# Mutating a nanobody against a Cystobacterineae iron chaperone

A glutamate stood out at this site on a Cystobacterineae iron chaperone, sharing a short loop segment with an aspartate between two prolines. Neighboring loops, strands and a helix completed the surface.

Target: MATKTREPKPIDAYMASLTDPAAKKTLGALRMQLRKLLPGATETISYRMPTFKVDGNAVAGFAFFKTHCGYYPFSGGVVPVLKAELDGYTTSKSGITFLPDEPLPAKLVKKLVQARLAEIATRAKKPAVAKKKALPTRRVTDAAVKRGHRT

Starting nanobody: QVQLVESGGGLVQAGGSLRLSCAASGRTSSIPRMGWFRQAPGKERESVAAISWILGITHYADSVKGRFTISRDNSKNTVYLQMNSLKPEDTAVYYCAAKKPNLDLGESAYDYWGQGTQVTVSS

Predicted structure:
Amino acid sequence: MATKTREPKPIDAYMASLTDPAAKKTLGALRMQLRKLLPGATETISYRMPTFKVDGNAVAGFAFFKTHCGYYPFSGGVVPVLKAELDGYTTSKSGITFLPDEPLPAKLVKKLVQARLAEIATRAKKPAVAKKKALPTRRVTDAAVKRGHRT
Amino acid sequence: QVQLVESGGGLVQAGGSLRLSCAASGRTSSIPRMGWFRQAPGKERESVAAISWILGITHYADSVKGRFTISRDNSKNTVYLQMNSLKPEDTAVYYCAAKKPNLDLGESAYDYWGQGTQVTVSS
Repeated sequence: MATKTREPKPIDAYMASLTDPAAKKTLGALRMQLRKLLPGATETISYRMPTFKVDGNAVAGFAFFKTHCGYYPFSGGVVPVLKAELDGYTTSKSGITFLPDEPLPAKLVKKLVQARLAEIATRAKKPAVAKKKALPTRRVTDAAVKRGHRT
Repeated sequence: QVQLVESGGGLVQAGGSLRLSCAASGRTSSIPRMGWFRQAPGKERESVAAISWILGITHYADSVKGRFTISRDNSKNTVYLQMNSLKPEDTAVYYCAAKKPNLDLGESAYDYWGQGTQVTVSS
């Protein structure tokens, strides 16, 4: 399949700025894996880091910080759900920290992406039951049922 | 829950070669790095070589560069140390070790250790 374009993406400049050979190789491979897992995702910079977005939702991001790399699922719910798979890793609710020459295994990255996508899909399937637009006016002479609700 | 078993040690004349093997078993799927350490009598244990599992990036102590080669066989969960041009000062117990994916690179980052194999280099 033909590649889309040669126009530089914001992540291209970020990747070019990396001088640590292991970080460059590791984060380059991670970027390629995320492209395969998230076809059609927007590659951008958010919070000063490479970020993959799907339909306006941030799904995965990564960065290099002097001596370590980070992976960020942009949710406080993903890392806790994968606690067993992340045994031994340096984690917070917002992400995973790893050494540049010790990349996250490909199967783990897939699980992180899938967990975030499942979270996004669950939110998208919920109708806006708790949030509705203008409240219609009802006549006083009828038995009026209070419409809708919110959350 | 990782077990490491070294083999290949022994007695060798100076200038000779040995090949150590370290077979890993158990829950090996998250091991990001394996290494060889050695401890000579009366000395502290020191790092000899390490290899990152996925990238195959190697690191060596200065005293063994050019003489020792670490390698891996992912299909057998095995790490090797080819030791060439051996010297009497290479005499030590050699330990295989496996790292957890923490951020430390020192000896304390390695949680799983073999029981060691003796290498003796005679002059």

All structures and binding outcomes here were computed, not measured. Numbering runs sequentially along each chain, with no antibody scheme. Every mutation was in the nanobody, and each mutant was built on and compared with the working design, the best so far.

## Mutant 1: Ser52→Tyr

Ser52 in CDR2 lay against target Asp101 and hydrogen-bonded to its backbone. With tyrosine there, computed binding went down sharply. No reliable pose emerged, perhaps because the ring could not fit a space suited to serine.

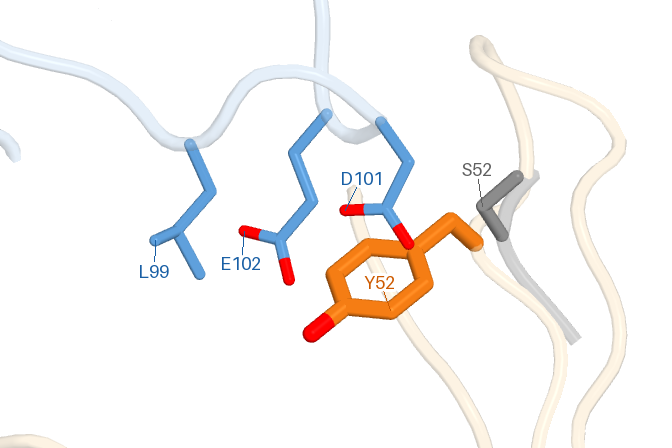
Ser52→Tyr superposed on the earlier pose near target Asp101, with the old side chain gray, the new one orange and target residues blue. Dashes in these pictures mark polar contacts in a single prediction; only those that persist from model to model count as bonds in the text.

## Mutant 2: Pro32→Lys

Pro32 in CDR1 rested on target Glu102. Lysine was predicted to bind worse. It kept that contact and hydrogen-bonded to target Tyr89, but the nanobody's Ser52 and His59 lost their hydrogen bonds to Asp101, and its Arg33 stopped packing on Glu102. The longer side chain may have unsettled its neighbors.

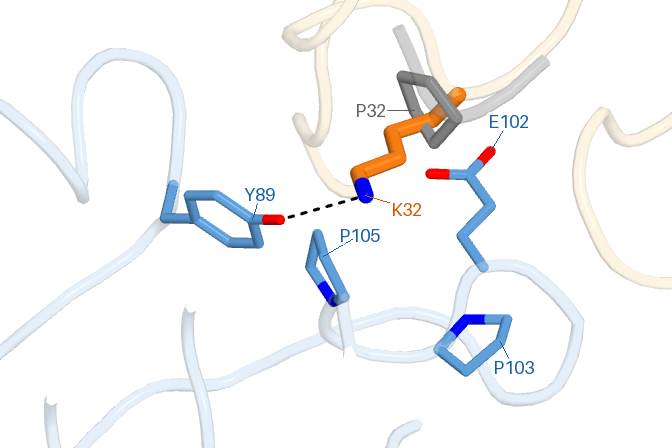
Pro32→Lys beside target Tyr89 and Glu102.

## Mutant 3: Arg33→Gln and Leu103→Tyr

Arg33 in CDR1 formed salt bridges with target Asp101 and Glu102, while Leu103 in CDR3 sat against target Thr90, Thr97, Phe98 and Leu99. The pair was strongly disfavored by the calculation. The model gave no dependable pose, and either lost charge or added bulk could have been responsible.

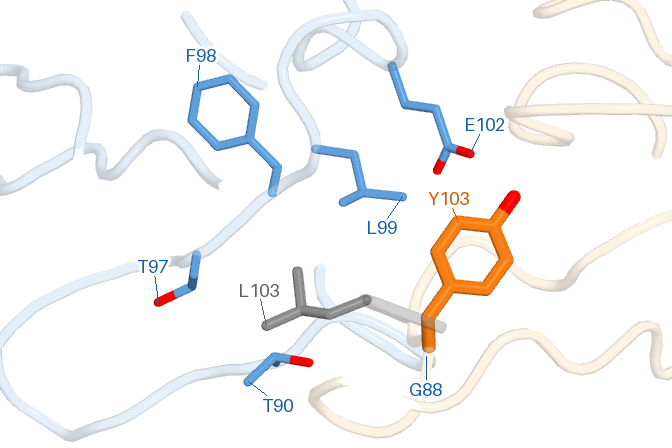
Leu103→Tyr overlaid on the earlier pose near target Thr90, Thr97, Phe98 and Leu99.

## Mutant 4: Arg33→His and Leu55→Ile

Arg33 paired with the target's acidic loop, and Leu55 in CDR2 touched target Lys25, Asp101 and Pro103. This mutant was predicted to bind much worse, and its placement was uncertain. Histidine, shorter and mostly neutral, probably replaced arginine poorly, though isoleucine may have contributed.

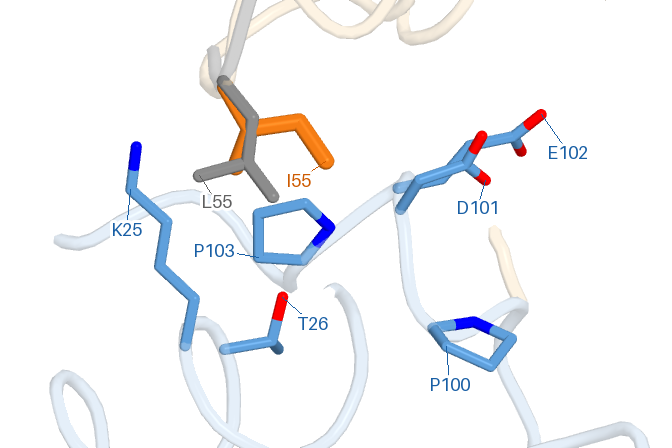
Leu55→Ile superposed on the earlier pose near target Lys25, Asp101 and Pro103.

## Mutant 5: Lys99→Phe and Leu103→Val

In CDR3, Lys99 made a salt bridge with target Glu102, and Leu103 covered the patch around target Phe98. Computed binding went far down, leaving no trustworthy pose. Phenylalanine removed a charge partner and valine shortened a hydrophobic contact, so either could have mattered.

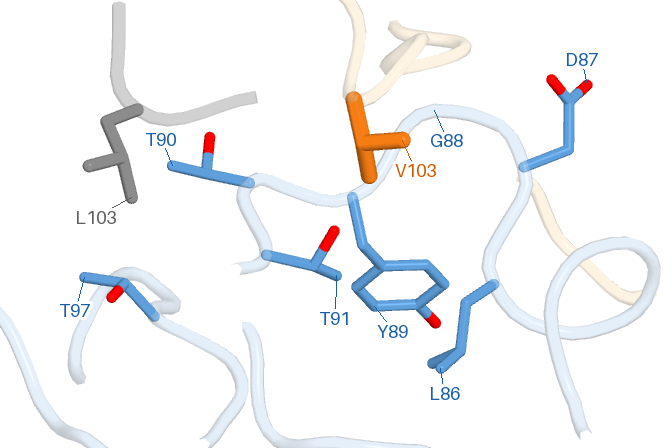
Leu103→Val overlaid on the earlier pose near target Tyr89, Thr90 and Thr97.

## Mutant 6: Lys99→Ile and Asn102→Phe

Lys99 paired with target Glu102, whereas Asn102 in CDR3 only grazed target Gly88, Thr90, Leu99 and Glu102. The combination was predicted to be very damaging. No convincing complex formed, possibly because two hydrophobic side chains now bordered a carboxylate.

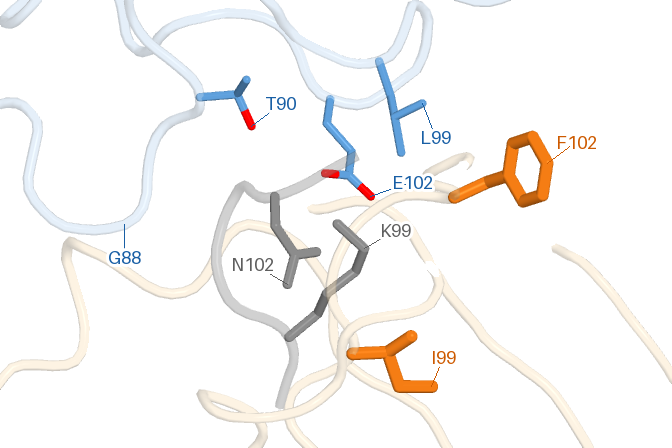
Asn102→Phe and Lys99→Ile superposed on the earlier pose near target Gly88, Thr90, Leu99 and Glu102.

## Mutant 7: Leu55→Ser

Leu55 leaned on target Lys25, Asp101 and Pro103. Serine was predicted to be tolerated, with essentially no change. It still touched Pro103, hydrogen-bonded to the Asp101 backbone and used its own backbone to bond to Lys25, while nanobody Ser52 stopped packing on Asp101. Leucine's bulk seemed dispensable, but the working design stayed as it was.

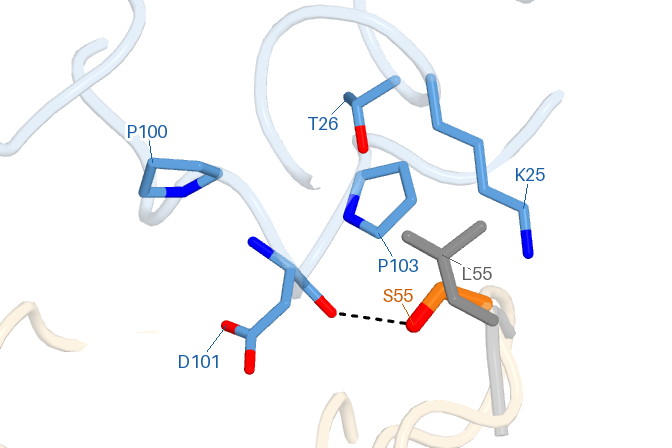
Leu55→Ser among target Lys25, Asp101 and Pro103.

## Mutant 8: Ile54→Lys

Ile54 in CDR2 lay across target Pro103 and Pro105. The calculation heavily disfavored lysine and could not place the mutant reliably. A charged group was probably a poor match for those nonpolar rings.

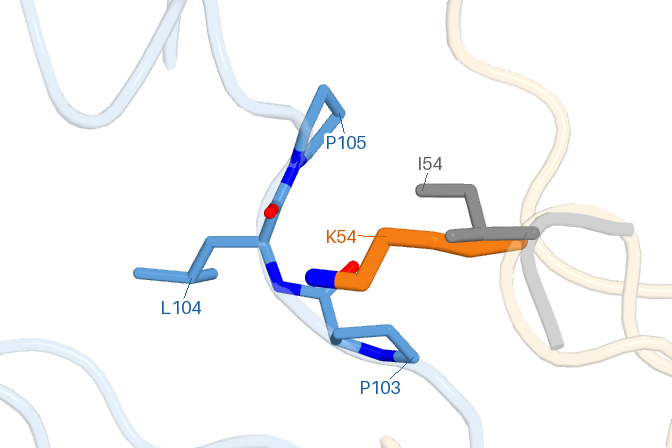
Ile54→Lys overlaid on the earlier pose near target Pro103 and Pro105.

## Mutant 9: Lys99→Arg and Leu103→Val

Lys99 bridged to target Glu102, and Leu103 contacted target Thr90 and Thr97 through Leu99. Computed binding went down steeply, with no credible pose. Keeping the positive charge was thus not enough, although arginine's shape and valine's shorter reach could not be separated as causes.

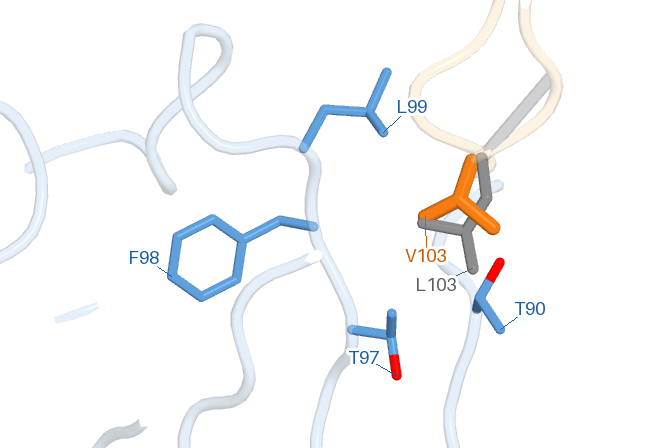
Leu103→Val beside target Thr90, Thr97, Phe98 and Leu99.

## Mutant 10: Leu55→Phe and Ile57→Thr

Both CDR2 residues touched target Asp101, and Leu55 also reached target Lys25 and Pro103. The mutant was predicted to bind far worse, and its pose was unresolved. Phenylalanine may have crowded the loop, or threonine may have offered too little surface.

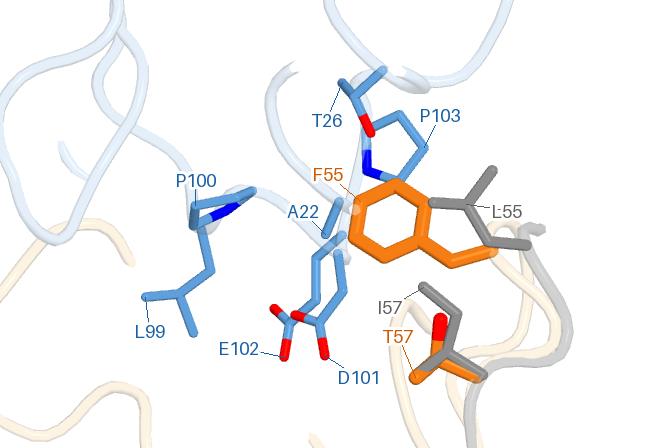
Leu55→Phe and Ile57→Thr superposed on the earlier pose near target Ala22, Asp101 and Pro103.

## Mutant 11: Arg33→Gln

Arg33 engaged both target Asp101 and Glu102. On its own, glutamine was predicted to be severely damaging, and no reliable pose remained. This pointed to a need for arginine's charge and reach, and could alone have explained mutant 3.

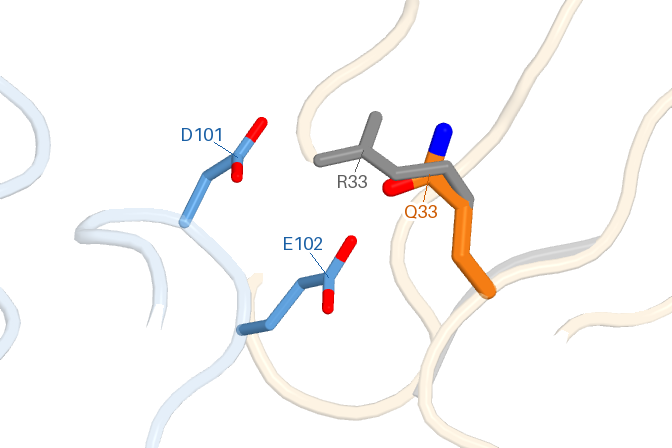
Arg33→Gln overlaid on the earlier pose beside target Asp101 and Glu102.

## Mutant 12: Leu103→Asp and Leu105→Arg

These CDR3 leucines both touched target Leu99, with Leu103 extending over the adjacent strand. The pair was strongly disfavored by the calculation, and the complex was poorly defined. Burying charges where leucines had been was a likely cost.

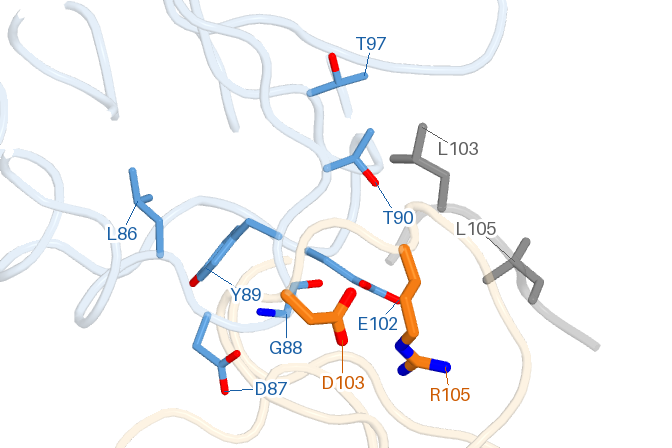
Leu103→Asp and Leu105→Arg superposed on the earlier pose near target Thr90, Thr97 and Glu102.

## Mutant 13: Pro32→Ala and Ile54→Tyr

Pro32 touched target Glu102, and Ile54 covered target Pro103 and Pro105. Computed binding went up, and this became the working design. Both replacements kept those partners, though nanobody His59 lost its hydrogen bond to Asp101. Aromatic rings often stack well on proline, but alanine may equally have helped by relaxing CDR1.

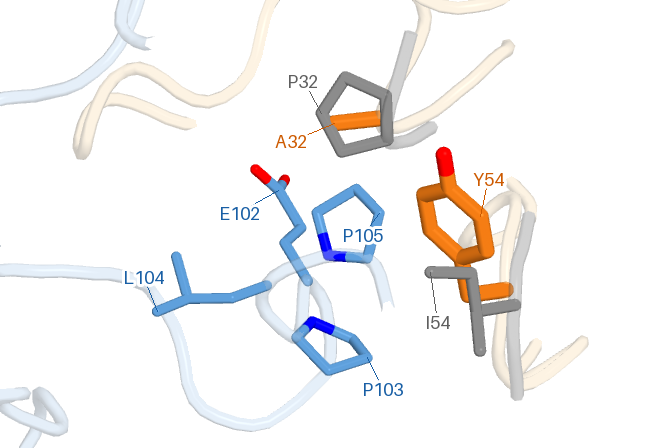
Ile54→Tyr and Pro32→Ala beside target Glu102, Pro103 and Pro105.

## Mutant 14: Leu55→Gly

Leu55 still contacted target Lys25, Asp101 and Pro103. Glycine was predicted to be advantageous and was carried forward. It only brushed the target, but nanobody Ile57 now reached Pro103, and His59 packed against Asp101 and regained its hydrogen bond. In exchange, the nanobody lost packing from Ser52 to Asp101 and from Tyr54 to Pro103, plus a salt bridge from Lys100 to target Asp87. Glycine may have let CDR2 settle differently.

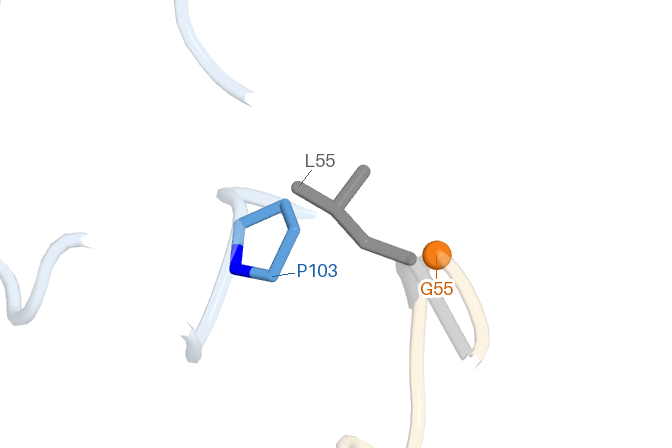
Leu55→Gly near target Pro103, with the old nanobody superposed on the new pose.

## Mutant 15: Tyr54→Arg

Tyr54 now rested on target Pro105. Arginine was predicted to bind much worse. It still touched Pro105, and nanobody Ser52 and Gly55 gained hydrogen bonds, while Ile57 and His59 lost packing. Those trades did not clearly explain so large a drop, but as with lysine, positive charge seemed ill-suited here.

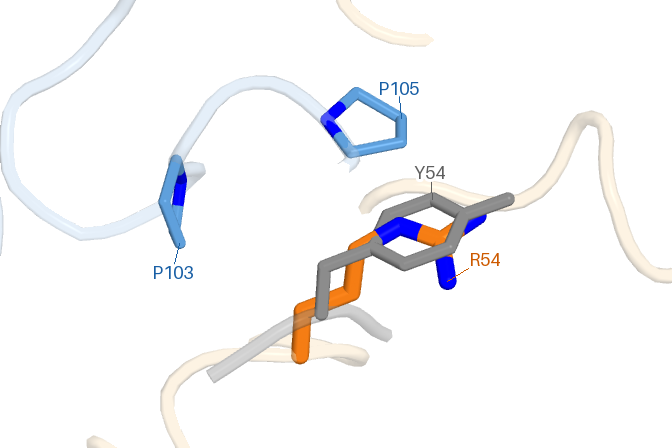
Tyr54→Arg beside target Pro103 and Pro105.

## Mutant 16: Ile57→Val and Pro101→Arg

Ile57 touched target Lys25, Asp101 and Pro103, while Pro101 in CDR3 sat on target Gly88 and Tyr89. Computed binding went down drastically, and no dependable pose was found. Losing proline may have loosened CDR3, though valine also trimmed a contacting side chain.

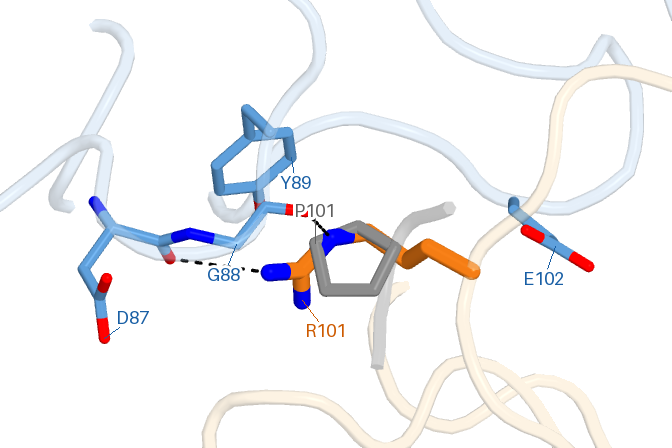
Pro101→Arg near target Asp87, Gly88 and Tyr89.

## Mutant 17: Ser29→Asp and Ile57→Tyr

Ser29 in CDR1 had no lasting target contact, and Ile57 lay against target Lys25, Asp101 and Pro103. The pair was favored by the calculation and became the working design. Tyr57 kept those contacts, packed against target Ala22, and hydrogen-bonded to the Ala22 and Thr26 backbones and the Thr26 side chain. Nanobody Lys100 also gained contact with target Gly88. Asp29 stayed clear of the target, making tyrosine's reach to the helix the likelier cause, though it was not tested alone.

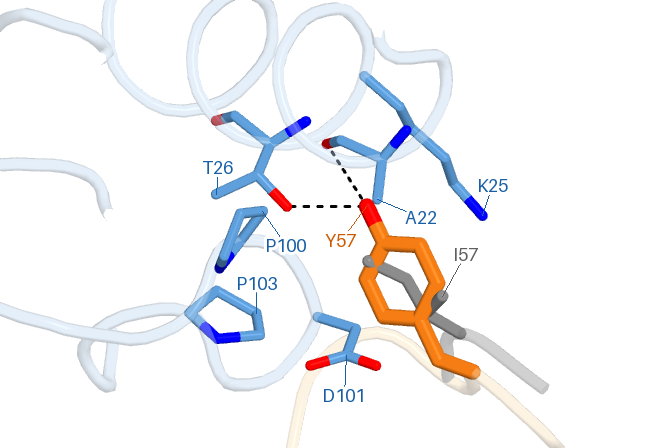
Ile57→Tyr among target Ala22, Lys25, Thr26, Asp101 and Pro103.

## Mutant 18: Gly55→Val and Leu105→Thr

Gly55 skimmed target Lys25 and Pro103, and Leu105 rested on target Leu99. The combination was predicted to be highly damaging. Val55 packed against Pro103, but Thr105 scarcely reached Leu99, and nanobody Tyr57 lost its hydrogen bonds to the helix. Valine may have displaced CDR2 while threonine gave up hydrophobic contact.

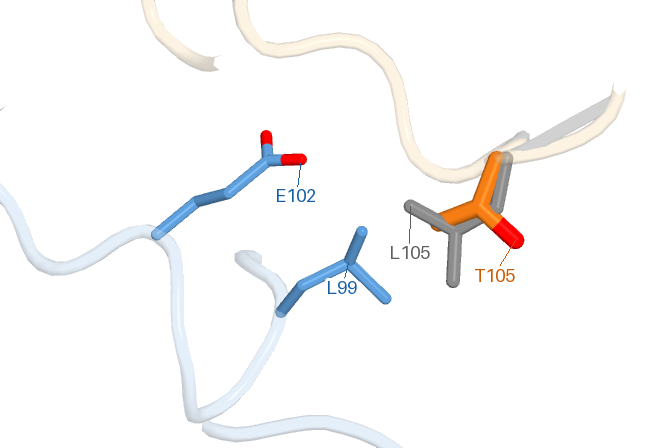
Leu105→Thr beside target Leu99 and Glu102.

## The final design

The best design overall was mutant 17, carrying Ser29→Asp, Pro32→Ala, Ile54→Tyr, Leu55→Gly and Ile57→Tyr. It was predicted to bind far better than the start, with a confidently modelled interface.

Final nanobody: QVQLVESGGGLVQAGGSLRLSCAASGRTDSIARMGWFRQAPGKERESVAAISWYGGYTHYADSVKGRFTISRDNSKNTVYLQMNSLKPEDTAVYYCAAKKPNLDLGESAYDYWGQGTQVTVSS

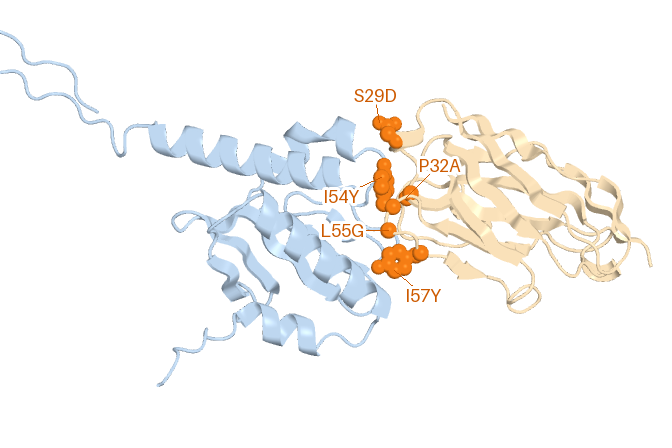
The final complex, with the target pale blue, the nanobody pale orange and side chains that differ from the start as orange spheres.

## What this target wanted from a binder

The predictions favored positive and polar partners for target Asp101 and Glu102, supplied by the nanobody's Arg33, Lys99 and His59. Arg33 had the clearest support, since Lys99 was only changed alongside other residues. In CDR3, the final model placed Lys100 against target Asp87, Pro101 on target Gly88 and Tyr89, and Leu103 and Leu105 on the patch around target Leu99. Every mutant that replaced either leucine was disfavored, though none isolated them.

In CDR2, the calculations favored glycine at 55 and designs with tyrosine at 54, over target Pro105, and at 57, reaching the target helix. They argued against a bulky ring at 52, positive charge at 54, lysine at 32 and loss of the arginine at 33.